Student: The target is a viral head-to-tail stopper.

Target sequence: MSVSETLTQEPEMSSTRKVQATNPHTGATTVRTSKSKVYTHALVVKQSAQESFILPAGTYTVPAKRVRGRHIRSYQTTLSFDEVVEAREESWAVWSFHTSYDAAAKAGRSEVSQSVTRNDEEKAIYGNLAAKRTPFIGDFEVVEVEVLDEGFNA

Starting binder: MSEKELAIVEAARAAVSGLMRRGKPVEKTVTIRFKDGEEAAVRLYRDPKGRIRAEITVGDRPPLYVRIDYDEDANTATYTEERQ

The predicted pose of the binder on its target:
Amino acid sequence: MSVSETLTQEPEMSSTRKVQATNPHTGATTVRTSKSKVYTHALVVKQSAQESFILPAGTYTVPAKRVRGRHIRSYQTTLSFDEVVEAREESWAVWSFHTSYDAAAKAGRSEVSQSVTRNDEEKAIYGNLAAKRTPFIGDFEVVEVEVLDEGFNA
Amino acid sequence: MSEKELAIVEAARAAVSGLMRRGKPVEKTVTIRFKDGEEAAVRLYRDPKGRIRAEITVGDRPPLYVRIDYDEDANTATYTEERQ
């Protein structure tokens, strides 16, 4: 029997991977599906408690600062309406998914550092009005994910 | 890049970072007044498809647009200038 062949390799092969992170502080789970990345870890962050307060509408001065070695002079910015900063309770949350422990840990350190920097900047702009402000992310933890499903799409 | 342009870019980046981290409203405008009286505005908004964009205006010049792409898994944003 002879076979006339006209087949081509048509479909793109892709893989999908479904992973689950369990929040060790609440027991809640978060599921993510990816086509290309192999997630192995998740970043879990501690969101700091925050008291409520109001930033009145008005004009505020942003202090001079350096950004990547460049000097930016002080300037003014405007809140058009009162900004209500709502209270929040301390909580832990699954924040992001990563392909290694080191990547998750680096992201966690960065999130905490950026939260402190942003908090300091807002206090410098609003002064005593923001004295109650706390950094949004105060701590982190890295957890391993569970693989729920791994397959290919045709 | 001039000092004014750098201040505008920095103000835009700070405003976008705050919105992405806090889930803030779909529109916010940051205004900047320089010593010579010139003003700039950075308007952050969502387009009809829900994508976050920034419109930057300085005086009477044509606007500059920035596209913001959000990686939900990594919880990060990237910024790309768009040509008009």

Tutor: All the structures and outcomes here are computed predictions, not measurements, so real binding may differ.

Student: The first mutant is L6V/D71E. Binder L6, in helix 1, rests against target R70 and I72, while binder D71, in strand 4, forms a salt bridge with target K37. What is the expected affinity change?

Tutor: A decrease, with no reliable placement on the target. Valine may be too short, or glutamate too long, but the two mutations can't be judged separately. The starting binder remains the parent sequence, the best so far.

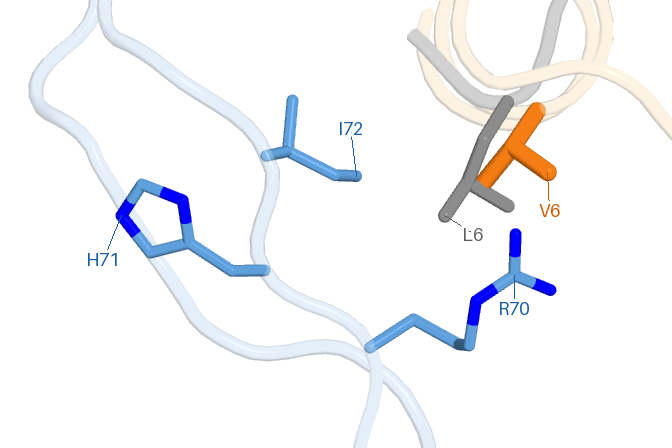
L6V overlaid on the parent's pose near target R70, H71 and I72, with the old side chain gray, the new one orange and target residues blue. Each close-up shows one of several predicted models, with close polar atoms joined by dashes; a bond that most other predictions lack is treated as absent in the text.

Student: Binder N75, in strand 5, lies against target W95 and hydrogen-bonds to its backbone. How does N75K fare against the parent sequence?

Tutor: It is predicted to fare worse. The complex becomes uncertain, so the contacts offer no explanation.

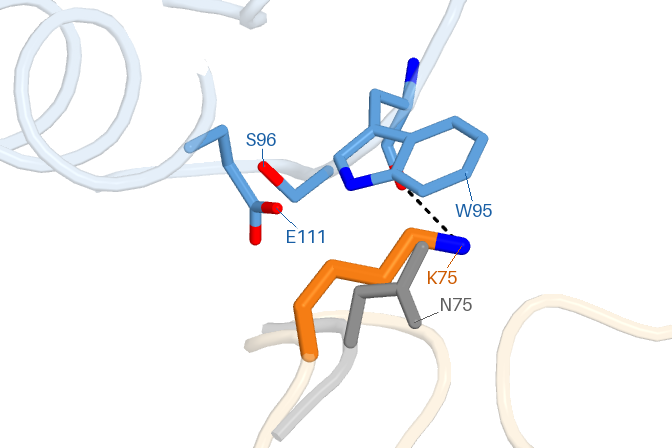
N75K with target W95, S96 and E111.

Student: Binder loop residue D73 makes a salt bridge with target R32 and hydrogen bonds with target Y39 and the F97 backbone. Before I order D73E, does it hurt binding?

Tutor: Yes, predicted binding suffers, and no clear binding mode emerges. The charge is unchanged, so the extra methylene probably pushes the carboxylate out of line with its partners.

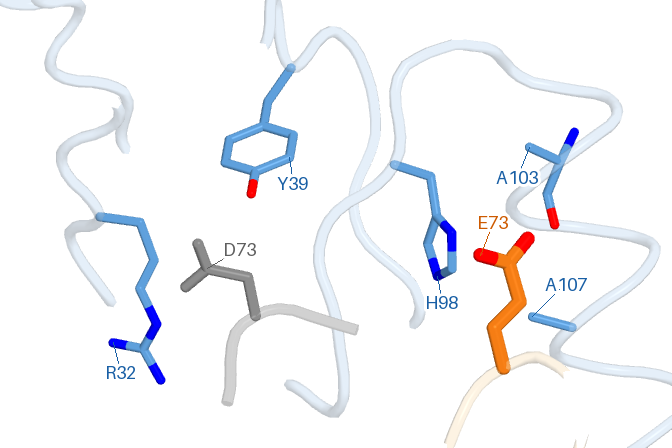
D73E overlaid on the parent's pose, near target R32, Y39 and H98.

Student: Binder A11, in helix 1, touches target Y75, while binder K24, in a loop, has no lasting contact. Would A11G/K24R help or hurt the interaction?

Tutor: Hurt, by the prediction, which leaves the docking in doubt. Glycine removes a methyl group from beside the ring and tends to loosen helices, though K24R could also contribute.

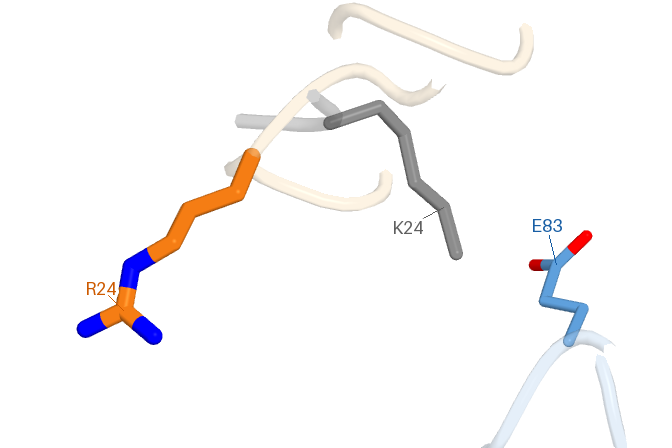
K24R with target E83.

Student: Binder E3, in helix 1, lies along target R73, pairing with its charge and hydrogen-bonding to its backbone. Is E3T predicted to be an improvement?

Tutor: No, a step backward, without a dependable pose. Threonine is shorter and uncharged, so it probably can't hold that arginine in the same way.

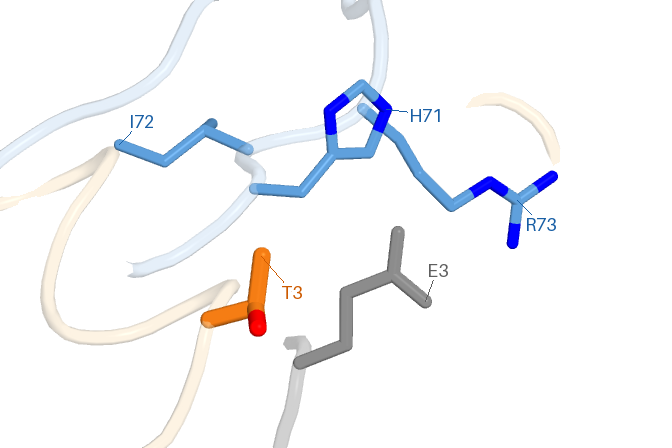
E3T with target H71, I72 and R73.

Student: Binder K35 sits in a loop with no consistent target partner. Does K35E enhance binding?

Tutor: Yes, it enhances predicted binding. E35 settles against target R73, where an acid plausibly suits better than another positive charge, although no salt bridge appears between them. Elsewhere, binder K28 pairs with target E83 while nearing the like-charged R133, binder T31 hydrogen-bonds to target T78, and binder D71 loses target K37. K35E joins the parent sequence.

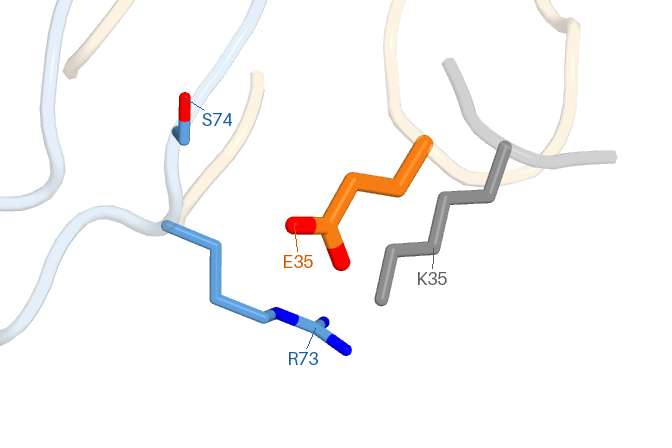
K35E with target R73 and S74.

Student: Binder M1 makes a backbone hydrogen bond to target R70, and binder R21, in helix 1, forms a salt bridge with target E83. What affinity change is expected for M1Y/R21E?

Tutor: None to speak of. Y1 only grazes target R70, E21 finds no regular partner, and binder T31 loses its bond to target T78. These losses don't explain the even result. The parent sequence stays.

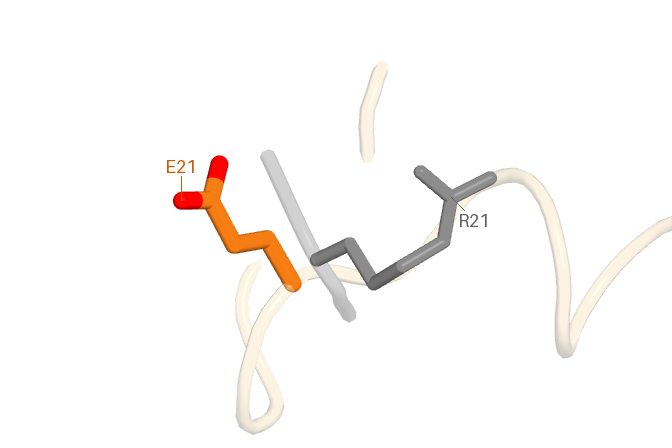
R21E, with the parent overlaid on the mutant's pose and no target residue near enough to draw.

Student: Next is I8L/N75K. Binder I8, in helix 1, has no stable target contact, and N75 still meets target W95 and its backbone. How does this mutant compare with the parent sequence?

Tutor: It fares better in the prediction, and both mutations are carried forward. L8 stays off the target, and K75 keeps both contacts with W95. Binder R21 gains a salt bridge to target E111, while binder K28 and T31 lose their links to target E83 and T78. Since N75K alone does worse in the starting binder, either I8L or the K35E background probably matters, but the contacts don't say how.

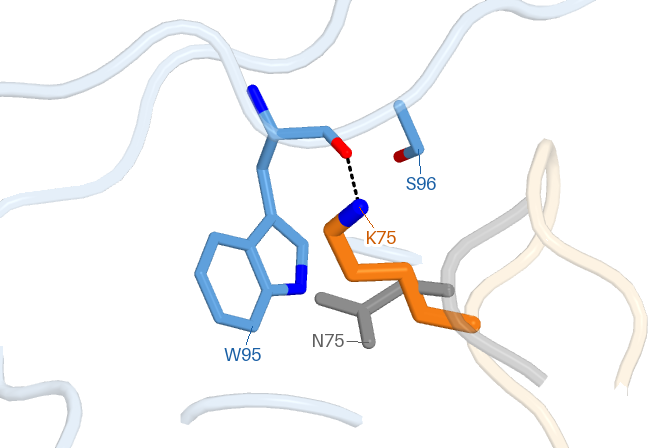
N75K with target W95 and S96.

Student: Binder L6 now nestles among target V67, R70 and I72. Before L6Q goes on my order sheet, does it hurt binding?

Tutor: Yes, binding is expected to suffer. Q6 just brushes target R70, binder M1 loses its bond to that residue, and binder E3 loses target I72 and the R73 backbone. Leucine's nonpolar bulk seems to seat this whole end of the helix.

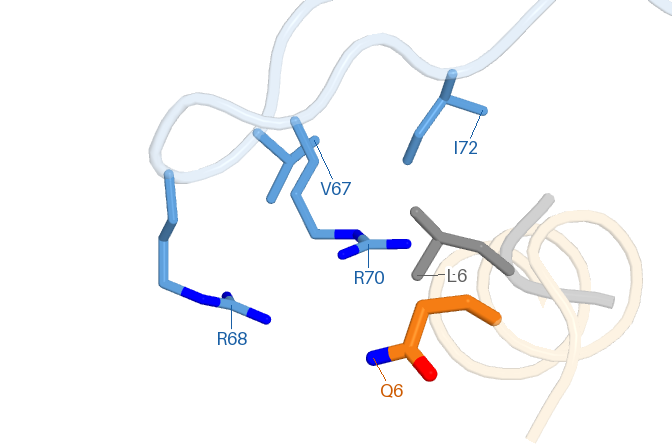
L6Q with target V67, R68, R70 and I72.

Student: Binder E10, in helix 1, contacts target V67 and forms a salt bridge with target R68. Would E10R help or hurt?

Tutor: Hurt, and badly, in the prediction, which can no longer place the binder with confidence. Reversing the charge likely turns attraction to target R68 into repulsion.

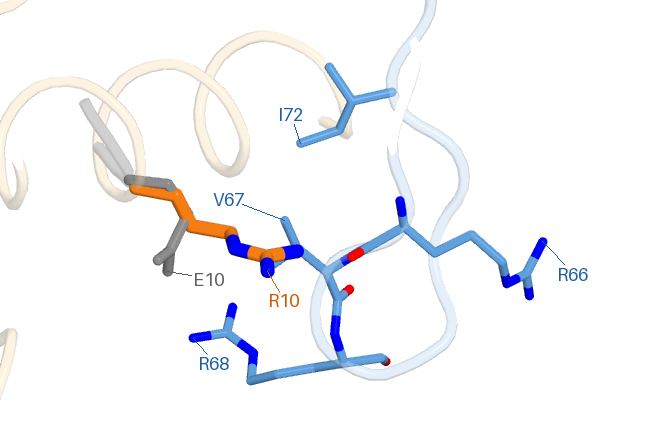
E10R overlaid on the parent's pose, near target R66, V67, R68 and I72.

Student: Binder R21 now leans on target W95 and pairs with target E111, close to the target's positive R118. Is R21V predicted to improve on the parent sequence?

Tutor: No, it is a step backward. V21 touches target W95 and F136, but that apparently doesn't replace the salt bridge. The neutral M1Y/R21E result comes from a parent without the E111 pairing, so arginine's value may depend on that partner.

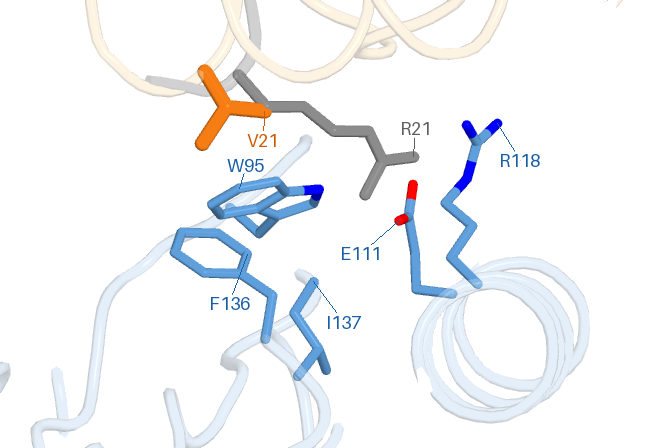
R21V with target W95, E111, R118 and F136.

Student: Binder K75 lies against target W95 and bonds to its backbone. Does K75G enhance binding?

Tutor: No, it greatly reduces predicted binding. G75 has no persistent contact, and binder R21 loses its bridge to target E111. A side chain here probably braces this region against the tryptophan, and glycine may also weaken the strand.

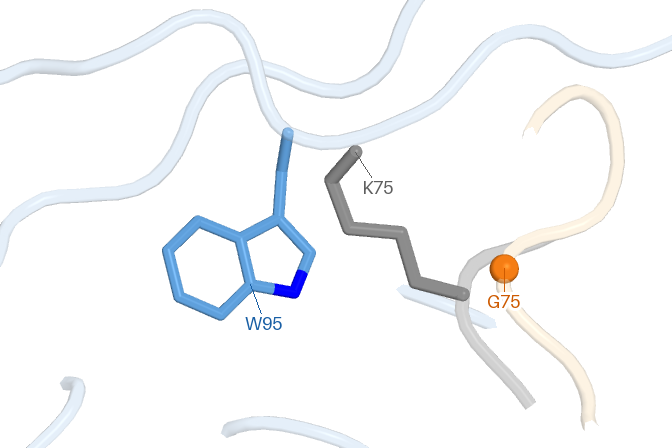
K75G with target W95.

Student: Binder E10 meets target V67 and R68, and binder T31, in strand 1, makes a backbone hydrogen bond to target T77. What is the expected affinity change for E10R/T31R?

Tutor: A large decrease, with no trustworthy arrangement of the complex. E10R alone is already very damaging, so this says little about T31R except that it provides no rescue.

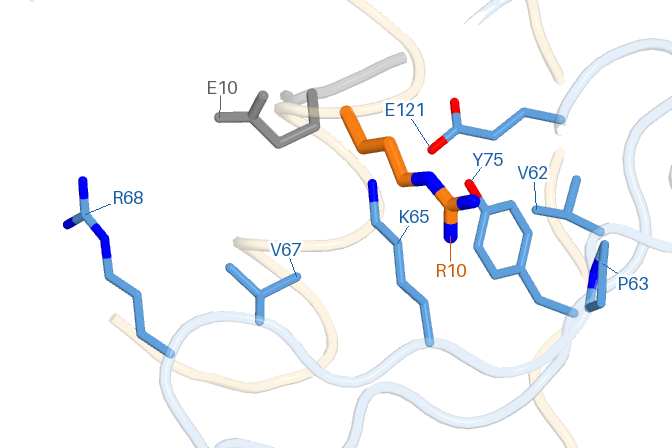
E10R with target residues including V67, R68 and Y75.

Student: Binder V30, in strand 1, makes only glancing contact with target T77. How does V30T fare?

Tutor: About equally, as modelled. T30 skims target T77 and T78, so a similarly shaped side chain seems to matter little at this fringe. The parent sequence keeps valine.

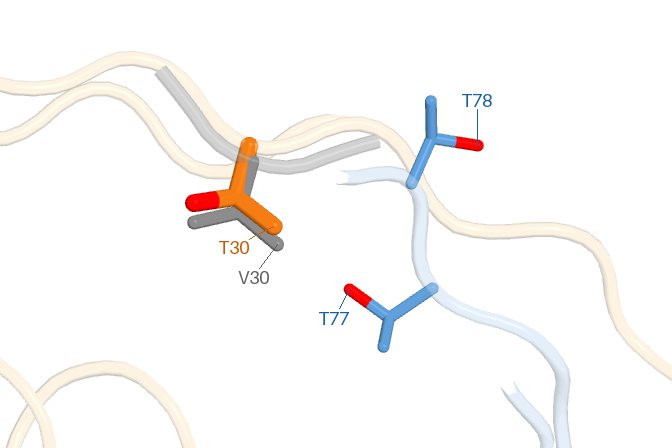
V30T with target T77 and T78.

Student: Binder I32, also in strand 1, sits against target Y75. Before I order I32M, does it hurt binding?

Tutor: No, it is actually predicted to help. M32 stays on target Y75, binder E10 gains contact with target I72, and binder D73 adds contact with target S96 and a hydrogen bond to the F97 backbone. Flexible, unbranched methionine may fit the ring in a way that lets the binder settle closer. I32M enters the parent sequence.

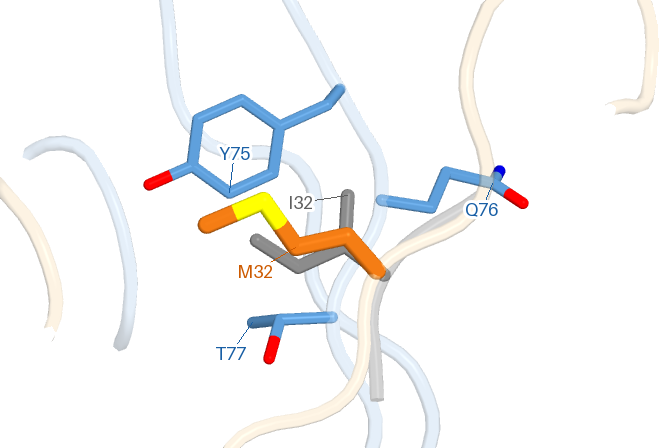
I32M with target Y75, Q76 and T77.

Student: Its binder neighbor R33 shares a backbone-to-backbone hydrogen bond with target Q76. Would R33E help or hurt the interaction?

Tutor: Hurt, by a large predicted margin. E33 keeps that bond, but binder D73 loses its packing against target S96 and F97. The local contacts don't explain so large an effect; perhaps the charge reversal shifts how the binder sits.

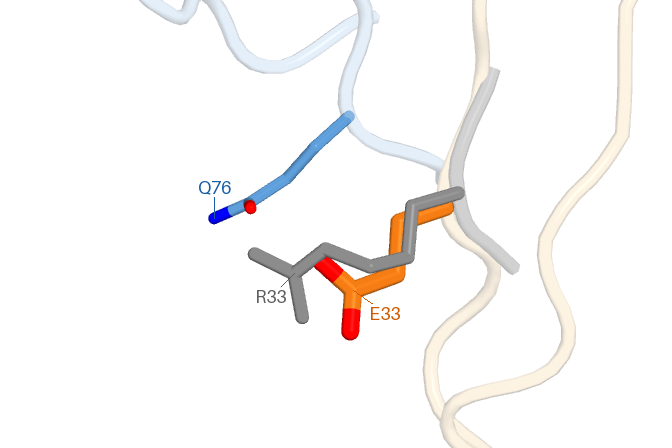
R33E with target Q76.

Student: Binder G18, in helix 1, makes no sustained contact with the target. Is G18D predicted to be an improvement?

Tutor: No, roughly equal, so it isn't kept. D18 finds no partner either, which may be why it is tolerated. Binder E10 and D73 lose contact with target I72 and S96, respectively, at no evident cost.

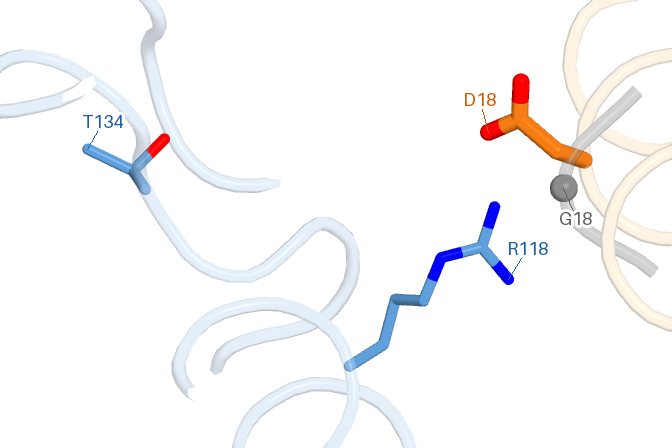
G18D with target R118 and T134.

Student: Binder A7, in helix 1, is tucked against target Y75. Does A7F enhance binding?

Tutor: No, computed binding falls sharply, and the binder's position becomes unclear. Phenylalanine probably can't fit where a methyl group meets the tyrosine.

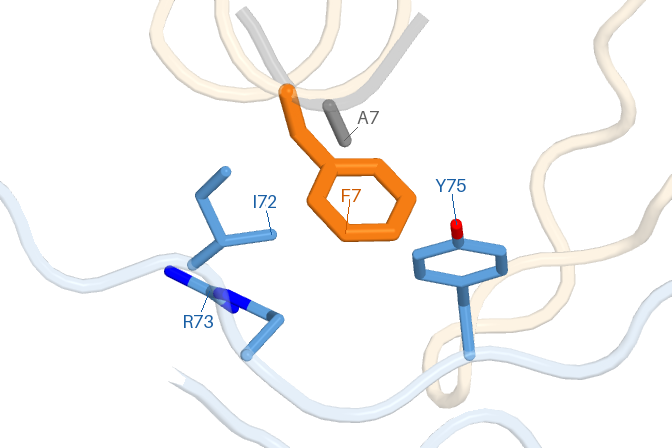
A7F overlaid on the parent's pose, near target I72, R73 and Y75.

Student: Which sequence ranks best overall?

Tutor: The I8L/I32M/K35E/N75K mutant, which is predicted to be far better than the start and has a confidently modelled interface.

Its sequence is: MSEKELALVEAARAAVSGLMRRGKPVEKTVTMRFEDGEEAAVRLYRDPKGRIRAEITVGDRPPLYVRIDYDEDAKTATYTEERQ

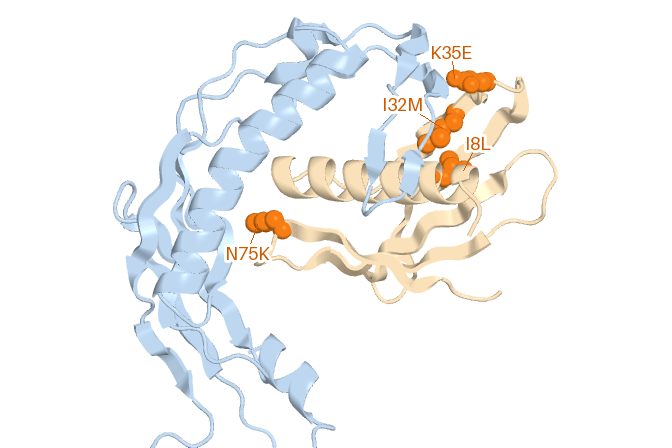
The whole final complex, with the target pale blue, the binder pale orange and the side chains that differ from the start as orange spheres.

Student: So what does this target want from a binder?

Tutor: The predictions favor a close nonpolar fit around target I72 and Y75: leucine at binder position 6, a small alanine at 7 and probably 11, and methionine over isoleucine at 32, with binder F34 also against the tyrosine. Beside that patch, the backbone of binder residues 31 and 33 bonds to target T77 and Q76.

They also favor acids facing the target's arginines: binder E3 and E35 at R73, binder E10 at R68, and binder D73 at R32, where the shorter acid is preferred. In the final background, binder R21 supplies a positive partner for target E111. Position 75 needs a side chain that reaches target W95, though whether lysine suits depends on the rest of the sequence.

The changes to avoid, by these predictions, are bulk at binder position 7, a positive charge at 10, glutamate at 33 and glycine at 75, followed by polar glutamine at 6, threonine at 3, valine at 21 and a longer acid at 73. Positions 18 and 30 appear more forgiving, on the evidence of one mutation each.